# Substitutions in a minibinder against a DUF4258 domain-containing protein

The target is a DUF4258 domain-containing protein from Cyanobacteriota.

Target sequence: MKLSKILHSLVEKDAKIVAIPEFIIAGTYHDENHAQRRMQQRAINVNMIRVALAYGKYQFHSHARTWTLLDKCLKNTIYDSLIDDLRGLRIIAPIDKEEKCLFITTVYWDFKLAN

Starting binder sequence: DEERRRFLERFARFERRILARFPDVTVRHEIDEDNEQMTITLPNGRVVFLQFLPRVSDDLLVRVAIRLIQ

Modelled complex:
């Protein structure tokens, strides 16, 4: 059973996902690195990002906001069975006064993080 | 069907607005099972990408794209 299908069905049922702010993931790369960027993008999808924004540990740093999916964030939620697939997802959004929606510039897996 | 038509119409509107300002870029729309994104390839090989939920407005998408192209 594909993770993407399971995750899609769960987020559709989750009222907490509805409450997250609008967001855009945006950035730049050079064309010669395109294959590497596409491989990374295919490992992280929009529904994983929605879960991280809704359930992740929020932190405010200097000029950025971060969300990190820790095991304890997912335990005892409808995503409990997906902890191994979701742990360590980290989202960074700089403080951006120009746009009302969340402008996400960095999404990656950080496997050094504690639960 | 109607959802697919809405995707294509949104992309066409976005592409027109970008090309009106930057006629020498290439705009692409990519959809797979889990992801929808738009990419803009500049002549120098630089690529701007946008990945987003359907409810995000066209005006916001265009503003962010222009900001990143410049």
């Amino acid at each position: 059973m594909k993770l993407s299908k399971i995750l899609h069905s769960l987020v559709e049922k989750d009222a907490k996902i509805v409450a997250i702010p609008e967001f855009i993931i945006a950035g730049t790369y050079h064309d010669e690195n395109h294959a590497q960027r596409r491989m990374q993008q295919r490992a992280i999808n929009v529904n994983m990002i929605r879960v991280a924004l809704a359930y992740g540990k929020y932190q405010f740093h200097s000029h950025a906001r971060t969300w990190t999916l820790l095991d304890k964030c997912l335990k005892n939620t409808i995503y409990d069975s997906l902890i191994d697939d979701l742990r360590g997802l980290r989202i960074i959004a700089p403080i951006d006064k120009e746009e009302k929606c969340l402008f996400i510039t960095t999404v990656y897996w950080d496997f050094k993080l504690a639960n | 069907d109607e959802e697919r038509r809405r995707f294509l119409e949104r992309f066409a509107r976005f592409e027109r607005r970008i090309l009106a300002r930057f006629p020498d870029v290439t705009v692409r729309h990519e959809i797979d099972e889990d992801n929808e994104q738009m990419t803009i390839t500049l002549p120098n090989g630089r690529v701007v990408f946008l990945q987003f939920l359907p409810r995000v407005s066209d005006d916001l998408l265009v503003r962010v794209a222009i900001r990143l192209i410049q």

All structures and changes in binding described here are computational predictions, with no measurement to confirm them.

## p.Phe49Val

In the starting design, the first incumbent, Phe49 of the binder's third strand lies against target Ile25, Ala26, Gly27 and Tyr29, and its backbone hydrogen-bonds with that of Gly27. The predicted outcome of p.Phe49Val for engagement of the target is a loss. Valine keeps the backbone bond but packs against Tyr29 alone, suggesting that it is too short to cover this surface.

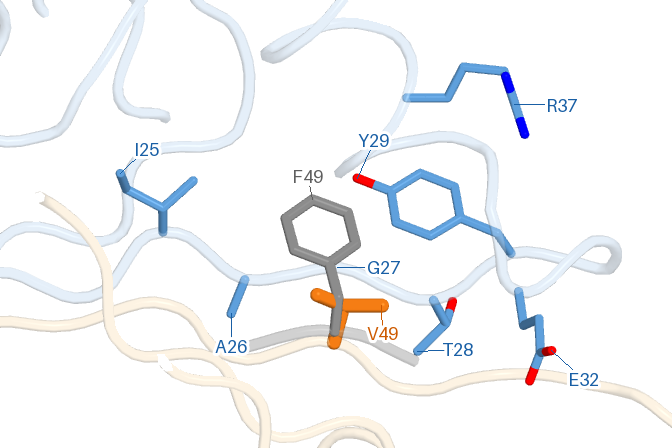
Substitution p.Phe49Val, with the old side chain in gray, the new one in orange and target residues, including Ile25, Gly27 and Tyr29, in blue. Throughout, dashed lines are the polar contacts of just the one model drawn; only those that persist from model to model count as bonds in the text.

## p.Phe49Ala

The same phenylalanine, spanning target Ile25 to Tyr29, becomes alanine. In this variant, predicted binding is diminished. Again only the Gly27 backbone bond and the Tyr29 contact survive, so strand pairing probably needs the support of a larger hydrophobic side chain here.

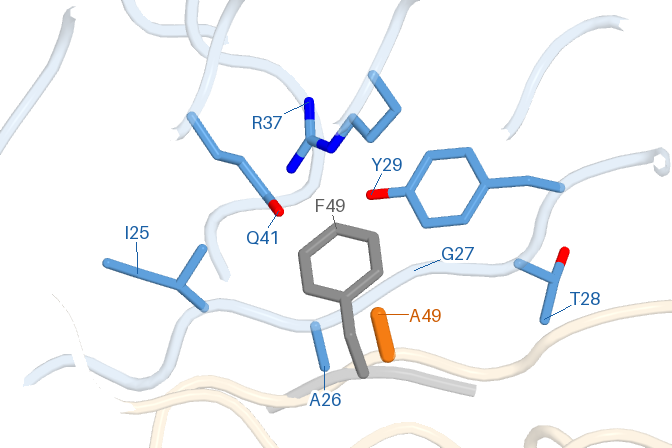
Substitution p.Phe49Ala beside target Ile25, Ala26, Gly27 and Tyr29.

## p.Gln51Leu

Further along the third strand, binder Gln51 pairs with the backbone of target Ile25 and rests against Ile25 and Val46. Grafting p.Gln51Leu onto the incumbent leaves its modelled grip about the same, and the substitution is not kept. Leucine retains both Ile25 interactions but loses Val46; extra hydrophobicity apparently offers little.

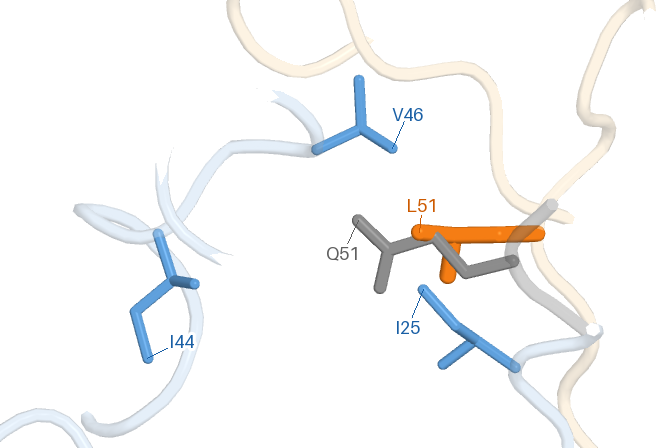
Substitution p.Gln51Leu near target Ile25, Ile44 and Val46.

## p.Gly45Tyr + p.Val64Ile + p.Leu68Asn

Binder Gly45, in the third strand, shares a backbone hydrogen bond with target Asp31. In the binder's second helix, Val64 contacts target Ile24 and Phe103, while Leu68 covers target Ala26 to Thr28. With all three substitutions in place, the binder is predicted to underperform the incumbent by a wide margin.

The complex cannot be modelled with confidence. Losing glycine's backbone freedom, crowding position 64 or burying a polar asparagine could each be responsible.

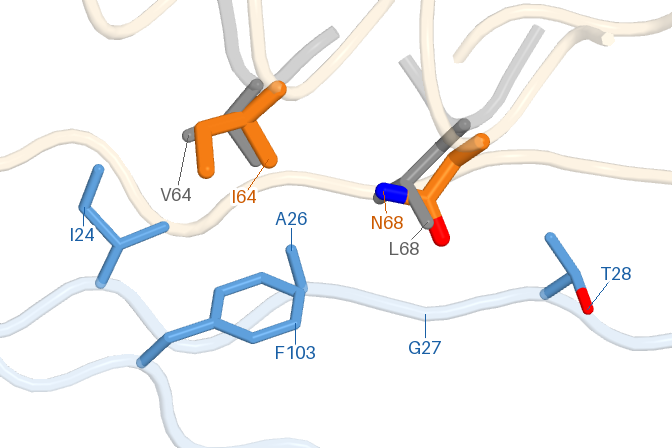
Substitutions p.Val64Ile + p.Leu68Asn with target Ile24, Ala26, Thr28 and Phe103.

## p.Gln51His

Histidine replaces binder Gln51, the neighbour of target Ile25 and Val46. The computed outcome is essentially no change, and the starting design remains the incumbent. Like leucine, histidine keeps the Ile25 interactions and gives up Val46, which suggests that the latter contact matters little.

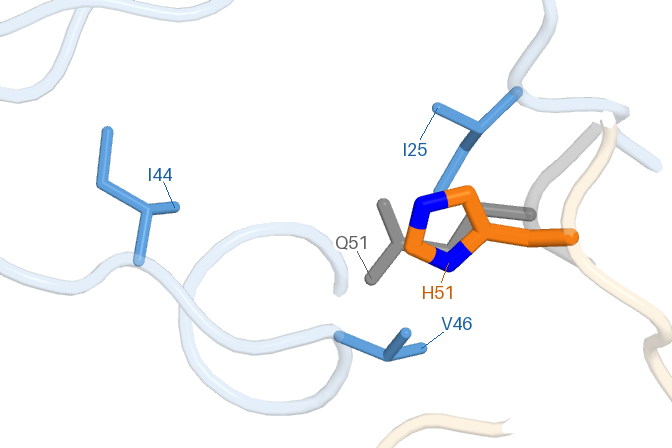
Substitution p.Gln51His near target Ile25, Ile44 and Val46.

## p.Gln51Glu

Binder Gln51, still against target Ile25 and Val46, is exchanged for glutamate, similar in shape but negatively charged. Predicted binding is enhanced, and this variant becomes the incumbent.

Glu51 preserves the Ile25 interactions and forms a salt bridge with target Arg37, while binder Asp32 gains one with target Arg38. Since neither leucine nor histidine helps, the likely benefit is charge complementarity with this arginine-rich stretch of the target.

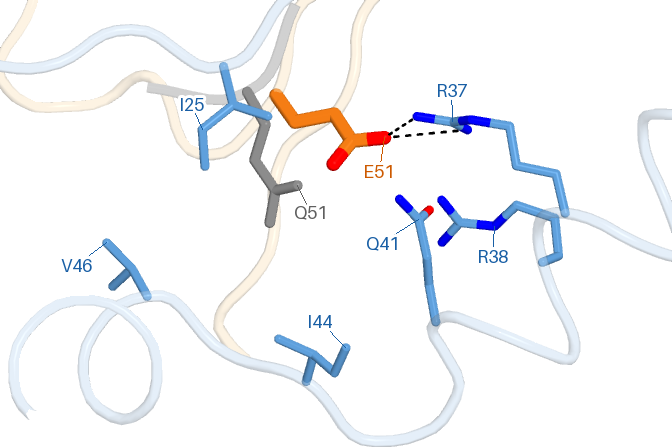
Substitution p.Gln51Glu with target Ile25, Arg37, Arg38 and Val46.

## p.Arg63Tyr

Arg63, in the binder's second helix, forms a salt bridge with target Glu99. Grafting p.Arg63Tyr onto the incumbent loosens its predicted grip. Tyrosine settles against target Lys100, and binder Leu60, Val64 and Arg67 lose packing against target Glu98 or Glu99. A neutral ring probably suits this acidic stretch less well than a flexible, positive side chain.

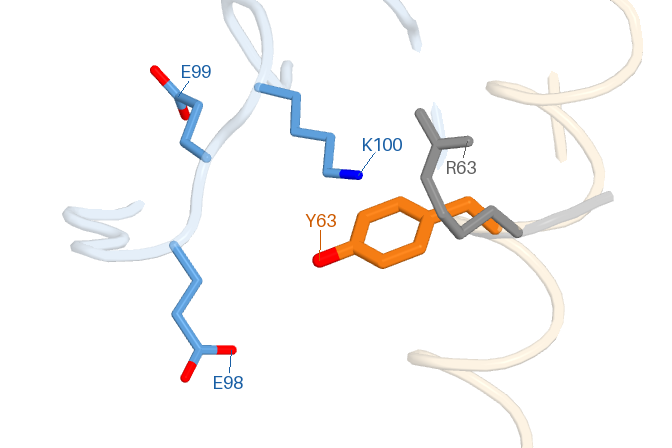
Substitution p.Arg63Tyr beside target Glu98, Glu99 and Lys100.

## p.Val56Tyr + p.Arg63Asp + p.Arg67Tyr

Binder loop residue Val56 grazes target Glu22 to Ile24, and binder Arg63 pairs with target Glu99. One helical turn on, Arg67 forms salt bridges with target Asp96 and Glu98 and leans on Phe103. With these three substitutions in place, the binder is expected to fall far short of the incumbent.

It docks differently: Tyr56 meets target Pro94 and Thr105, Asp63 just reaches target Ser62 and His63, and Tyr67 hydrogen-bonds to target Gln59 and contacts His61. Removing two positive charges and adding a negative one plausibly disfavors the acidic site, although no single substitution can be blamed.

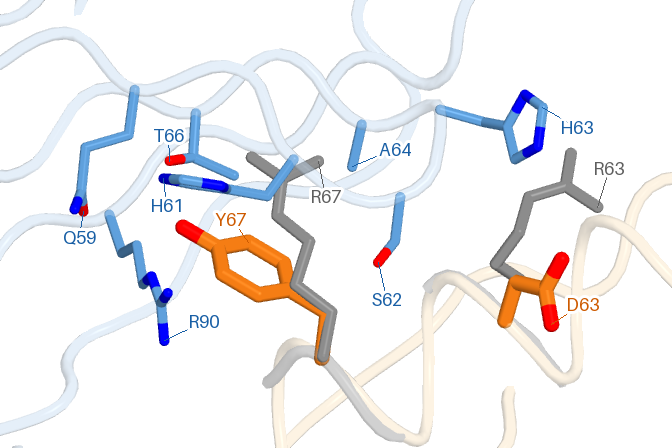
Substitutions p.Arg63Asp + p.Arg67Tyr near target Gln59, His61, Ser62 and His63, with the old binder superimposed on the variant's pose.

## p.Gln37Arg + p.Phe49Leu + p.Leu53Gly

Gln37, in the binder's second strand, lightly touches target His34, Arg37 and Arg38. Binder Phe49 covers target Ile25 to Tyr29 and Arg37, while binder loop residue Leu53 has no stable partner. The predicted outcome of substituting all three is an improvement, and they are carried forward together.

The binder shifts on the target. Its Leu49 keeps the backbone bond to target Gly27 and packs against Tyr29 and Met39, its new Arg37 brushes that methionine, and its Gly53 gains a backbone hydrogen bond with target Phe23. At the strand's other end, binder Gly45 releases target Asp31. Glycine may let the pairing extend while leucine supplies bulk that valine and alanine lack, but their contributions cannot be separated.

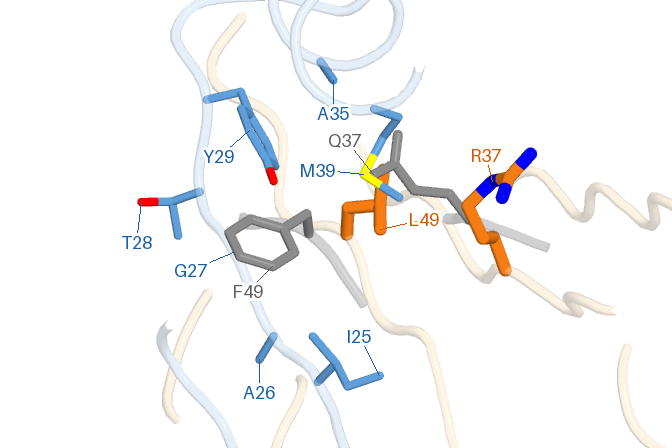
Substitutions p.Gln37Arg + p.Phe49Leu with target Gly27, Tyr29, Ala35 and Met39.

## p.Arg67Ser

Serine replaces binder Arg67, which bridges to target Asp96 and Glu98 and lies against Phe103. Computed binding is diminished. Serine makes no lasting contact with the target, presumably because it has neither the charge to attract the carboxylates nor the length to reach the ring.

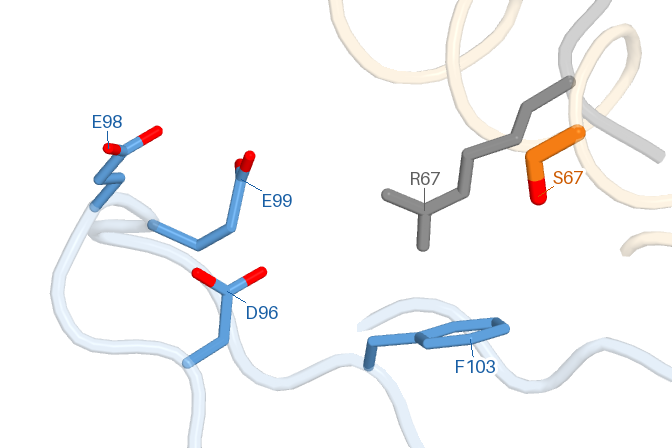
Substitution p.Arg67Ser with target Asp96, Glu98 and Phe103.

## p.Val47His

Val47, in the binder's third strand, pairs with the backbone of target Tyr29 and sits against Asp31 and Glu32. Grafting p.Val47His onto the incumbent greatly loosens its modelled grip.

Histidine keeps the same contacts, so these do not explain the loss. Elsewhere, binder Thr41 loses a hydrogen bond to target Glu32, and binder Glu51 loses its salt bridge to target Arg42, its partner in the incumbent. The larger ring may disturb a fit that compact, strand-favoring valine supports.

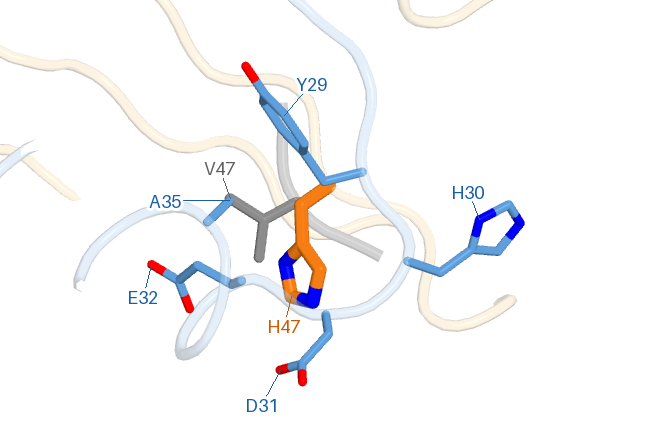
Substitution p.Val47His beside target Tyr29, Asp31 and Glu32.

## p.Arg28Glu + p.Glu36Tyr

Arg28, in the binder's first strand, forms a salt bridge with target Glu32, whereas Glu36 in its second strand has no consistent target contact. With both substitutions in place, the binder is predicted to underperform the incumbent. Glu28 puts a negative charge beside target Glu32, which also loses its bond to binder Thr41. Repulsion is the likely cause, although an effect of Tyr36, still without a partner, cannot be excluded.

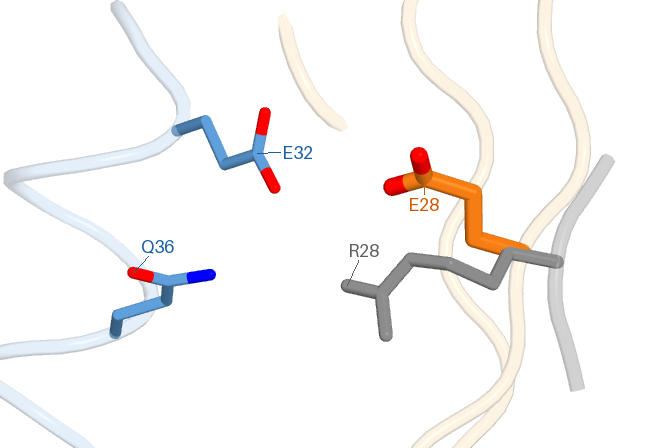
Substitution p.Arg28Glu near target Glu32 and Gln36.

## p.Arg55Pro

Binder loop residue Arg55 rests against target Glu22. The predicted outcome of p.Arg55Pro is no appreciable change, so arginine stays. Proline only skims Glu22, and binder Gly53 loses its backbone bond to target Phe23. New packing elsewhere, including binder Leu50 against target Ile24, may compensate.

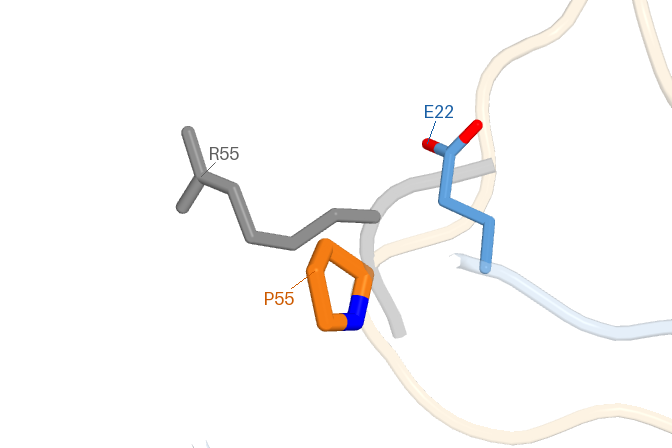
Substitution p.Arg55Pro beside target Glu22.

## p.Arg37Leu

Binder Arg37, in marginal contact with target Met39, becomes leucine. Predicted binding is roughly preserved, and the incumbent stands. Leucine touches the methionine just as lightly, suggesting that arginine here is not essential to the earlier triple variant's gain.

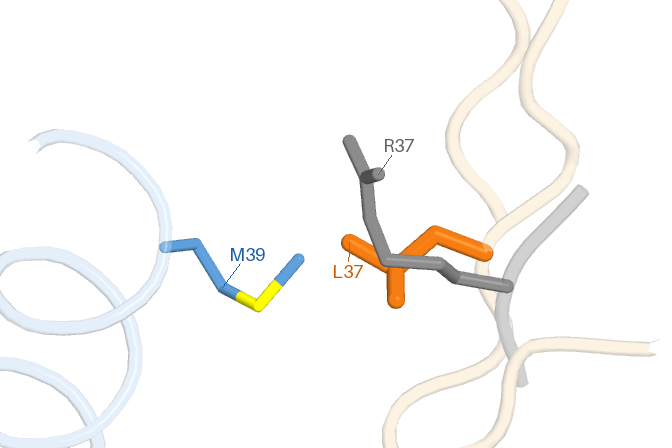
Substitution p.Arg37Leu beside target Met39.

## p.Leu60Asn

Leu60, in the binder's second helix, contacts target Ile24, Glu99 and Cys101. Grafting p.Leu60Asn onto the incumbent improves its predicted grip, and the substitution is retained.

Asparagine hydrogen-bonds to target Glu22 and lies against Lys100 and Cys101, while the backbone of binder Ser57 also bonds to Glu22. These polar contacts appear to outweigh the salt bridges lost between binder Arg63 and target Glu99 and between binder Arg67 and target Glu98.

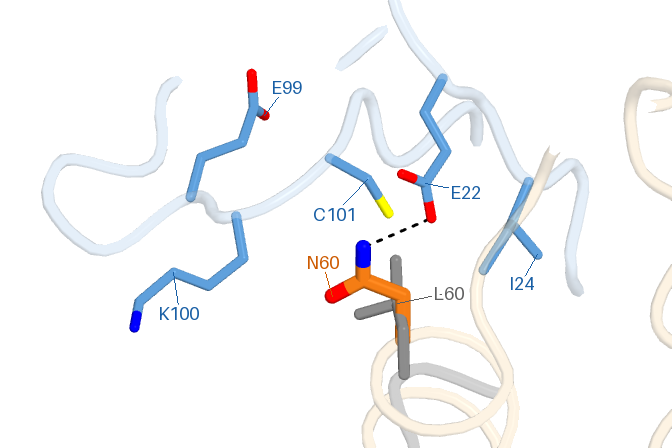
Substitution p.Leu60Asn among target Glu22, Ile24, Lys100 and Cys101.

## p.Glu3Arg + p.Phe52Tyr

Glu3, in the binder's first helix, makes no regular contact with the target, and Phe52, in its third strand, lies against target Ile24. With both substitutions in place, the binder is predicted to outperform the incumbent and so replaces it.

Arg3 likewise finds no partner, and Tyr52 keeps the Ile24 contact. Binder Leu68 gains target Phe103 and binder Arg37 settles against target Met39, but other contacts are lost. These changes neither clearly explain the gain nor assign it to one substitution.

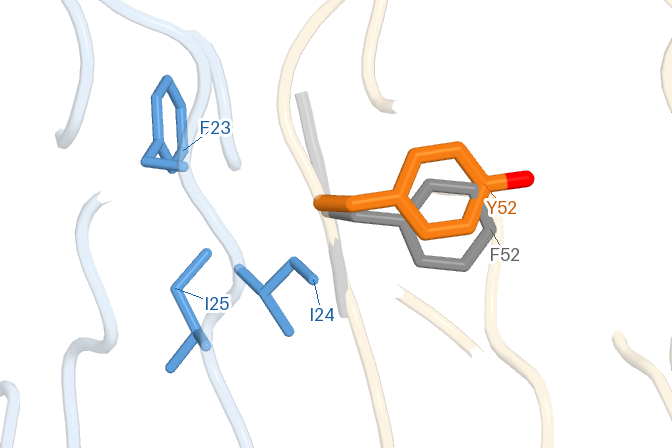
Substitution p.Phe52Tyr beside target Phe23, Ile24 and Ile25.

## p.Glu51Phe

Binder Glu51 holds target Ile25 through backbone pairing and packing, and forms a salt bridge with target Arg42. The computed outcome of p.Glu51Phe for engagement of the target is a loss. Phenylalanine keeps Ile25 and reaches target Val46 and Ile49, but this added packing apparently cannot replace the salt bridge, consistent with glutamate's earlier advantage.

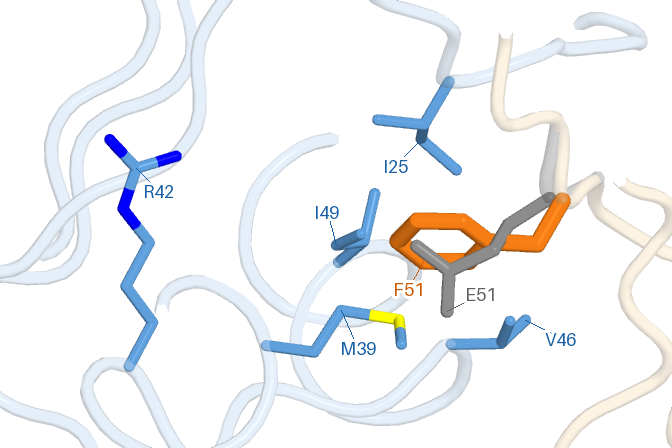
Substitution p.Glu51Phe with target Ile25, Arg42, Val46 and Ile49.

## The resulting design and the target's preferences

The best design carries p.Glu3Arg + p.Gln37Arg + p.Phe49Leu + p.Gln51Glu + p.Phe52Tyr + p.Leu53Gly + p.Leu60Asn. It is predicted to bind far better than the starting design, and its interface is modelled with confidence.

Final binder sequence: DERRRRFLERFARFERRILARFPDVTVRHEIDEDNERMTITLPNGRVVLLEYGPRVSDDNLVRVAIRLIQ

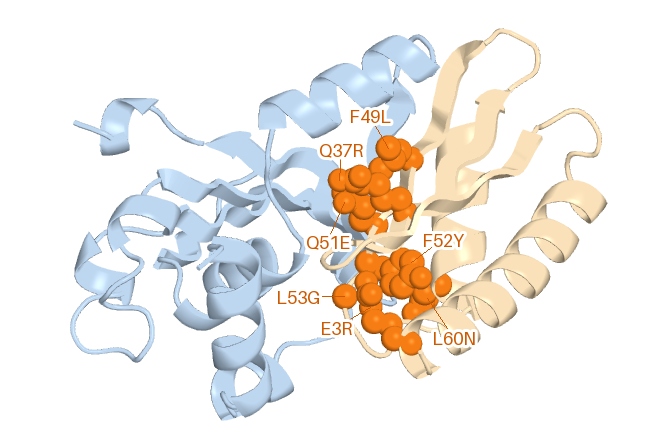
The whole final complex, with the target in pale blue, the binder in pale orange and the side chains that differ from the start as orange spheres.

The predictions favor a binder strand that pairs with target Phe23, Ile25, Gly27 and Tyr29 through the backbones of binder positions 53, 51, 49 and 47, respectively. Along it, they favor compact valine at 47, a sizeable hydrophobic residue at 49 and a negative charge at 51 facing the target's arginines. Glycine at 53 and tyrosine at 52 are supported only in combination with other substitutions.

On the binder's second helix, Leu61, Val64 and Leu68 cover the hydrophobic surface around target Ile24, Ala26 and Phe103. Around this core, the predictions favor matched polar groups: binder Asn60 opposite target Glu22, binder Arg67 opposite target Asp96, binder Arg63 near target Glu99 and Lys100, and probably binder Arg28 opposite target Glu32. Binder positions 37 and 55 appear more tolerant.

The changes to avoid in the binder are small side chains at 49, histidine at 47, phenylalanine in place of Glu51, tyrosine at 63, serine at 67 and, probably, an acid at 28. Several of these leave their own backbone hydrogen bonds intact yet weaken predicted binding, so this target appears to need well-matched side chains as well as strand pairing.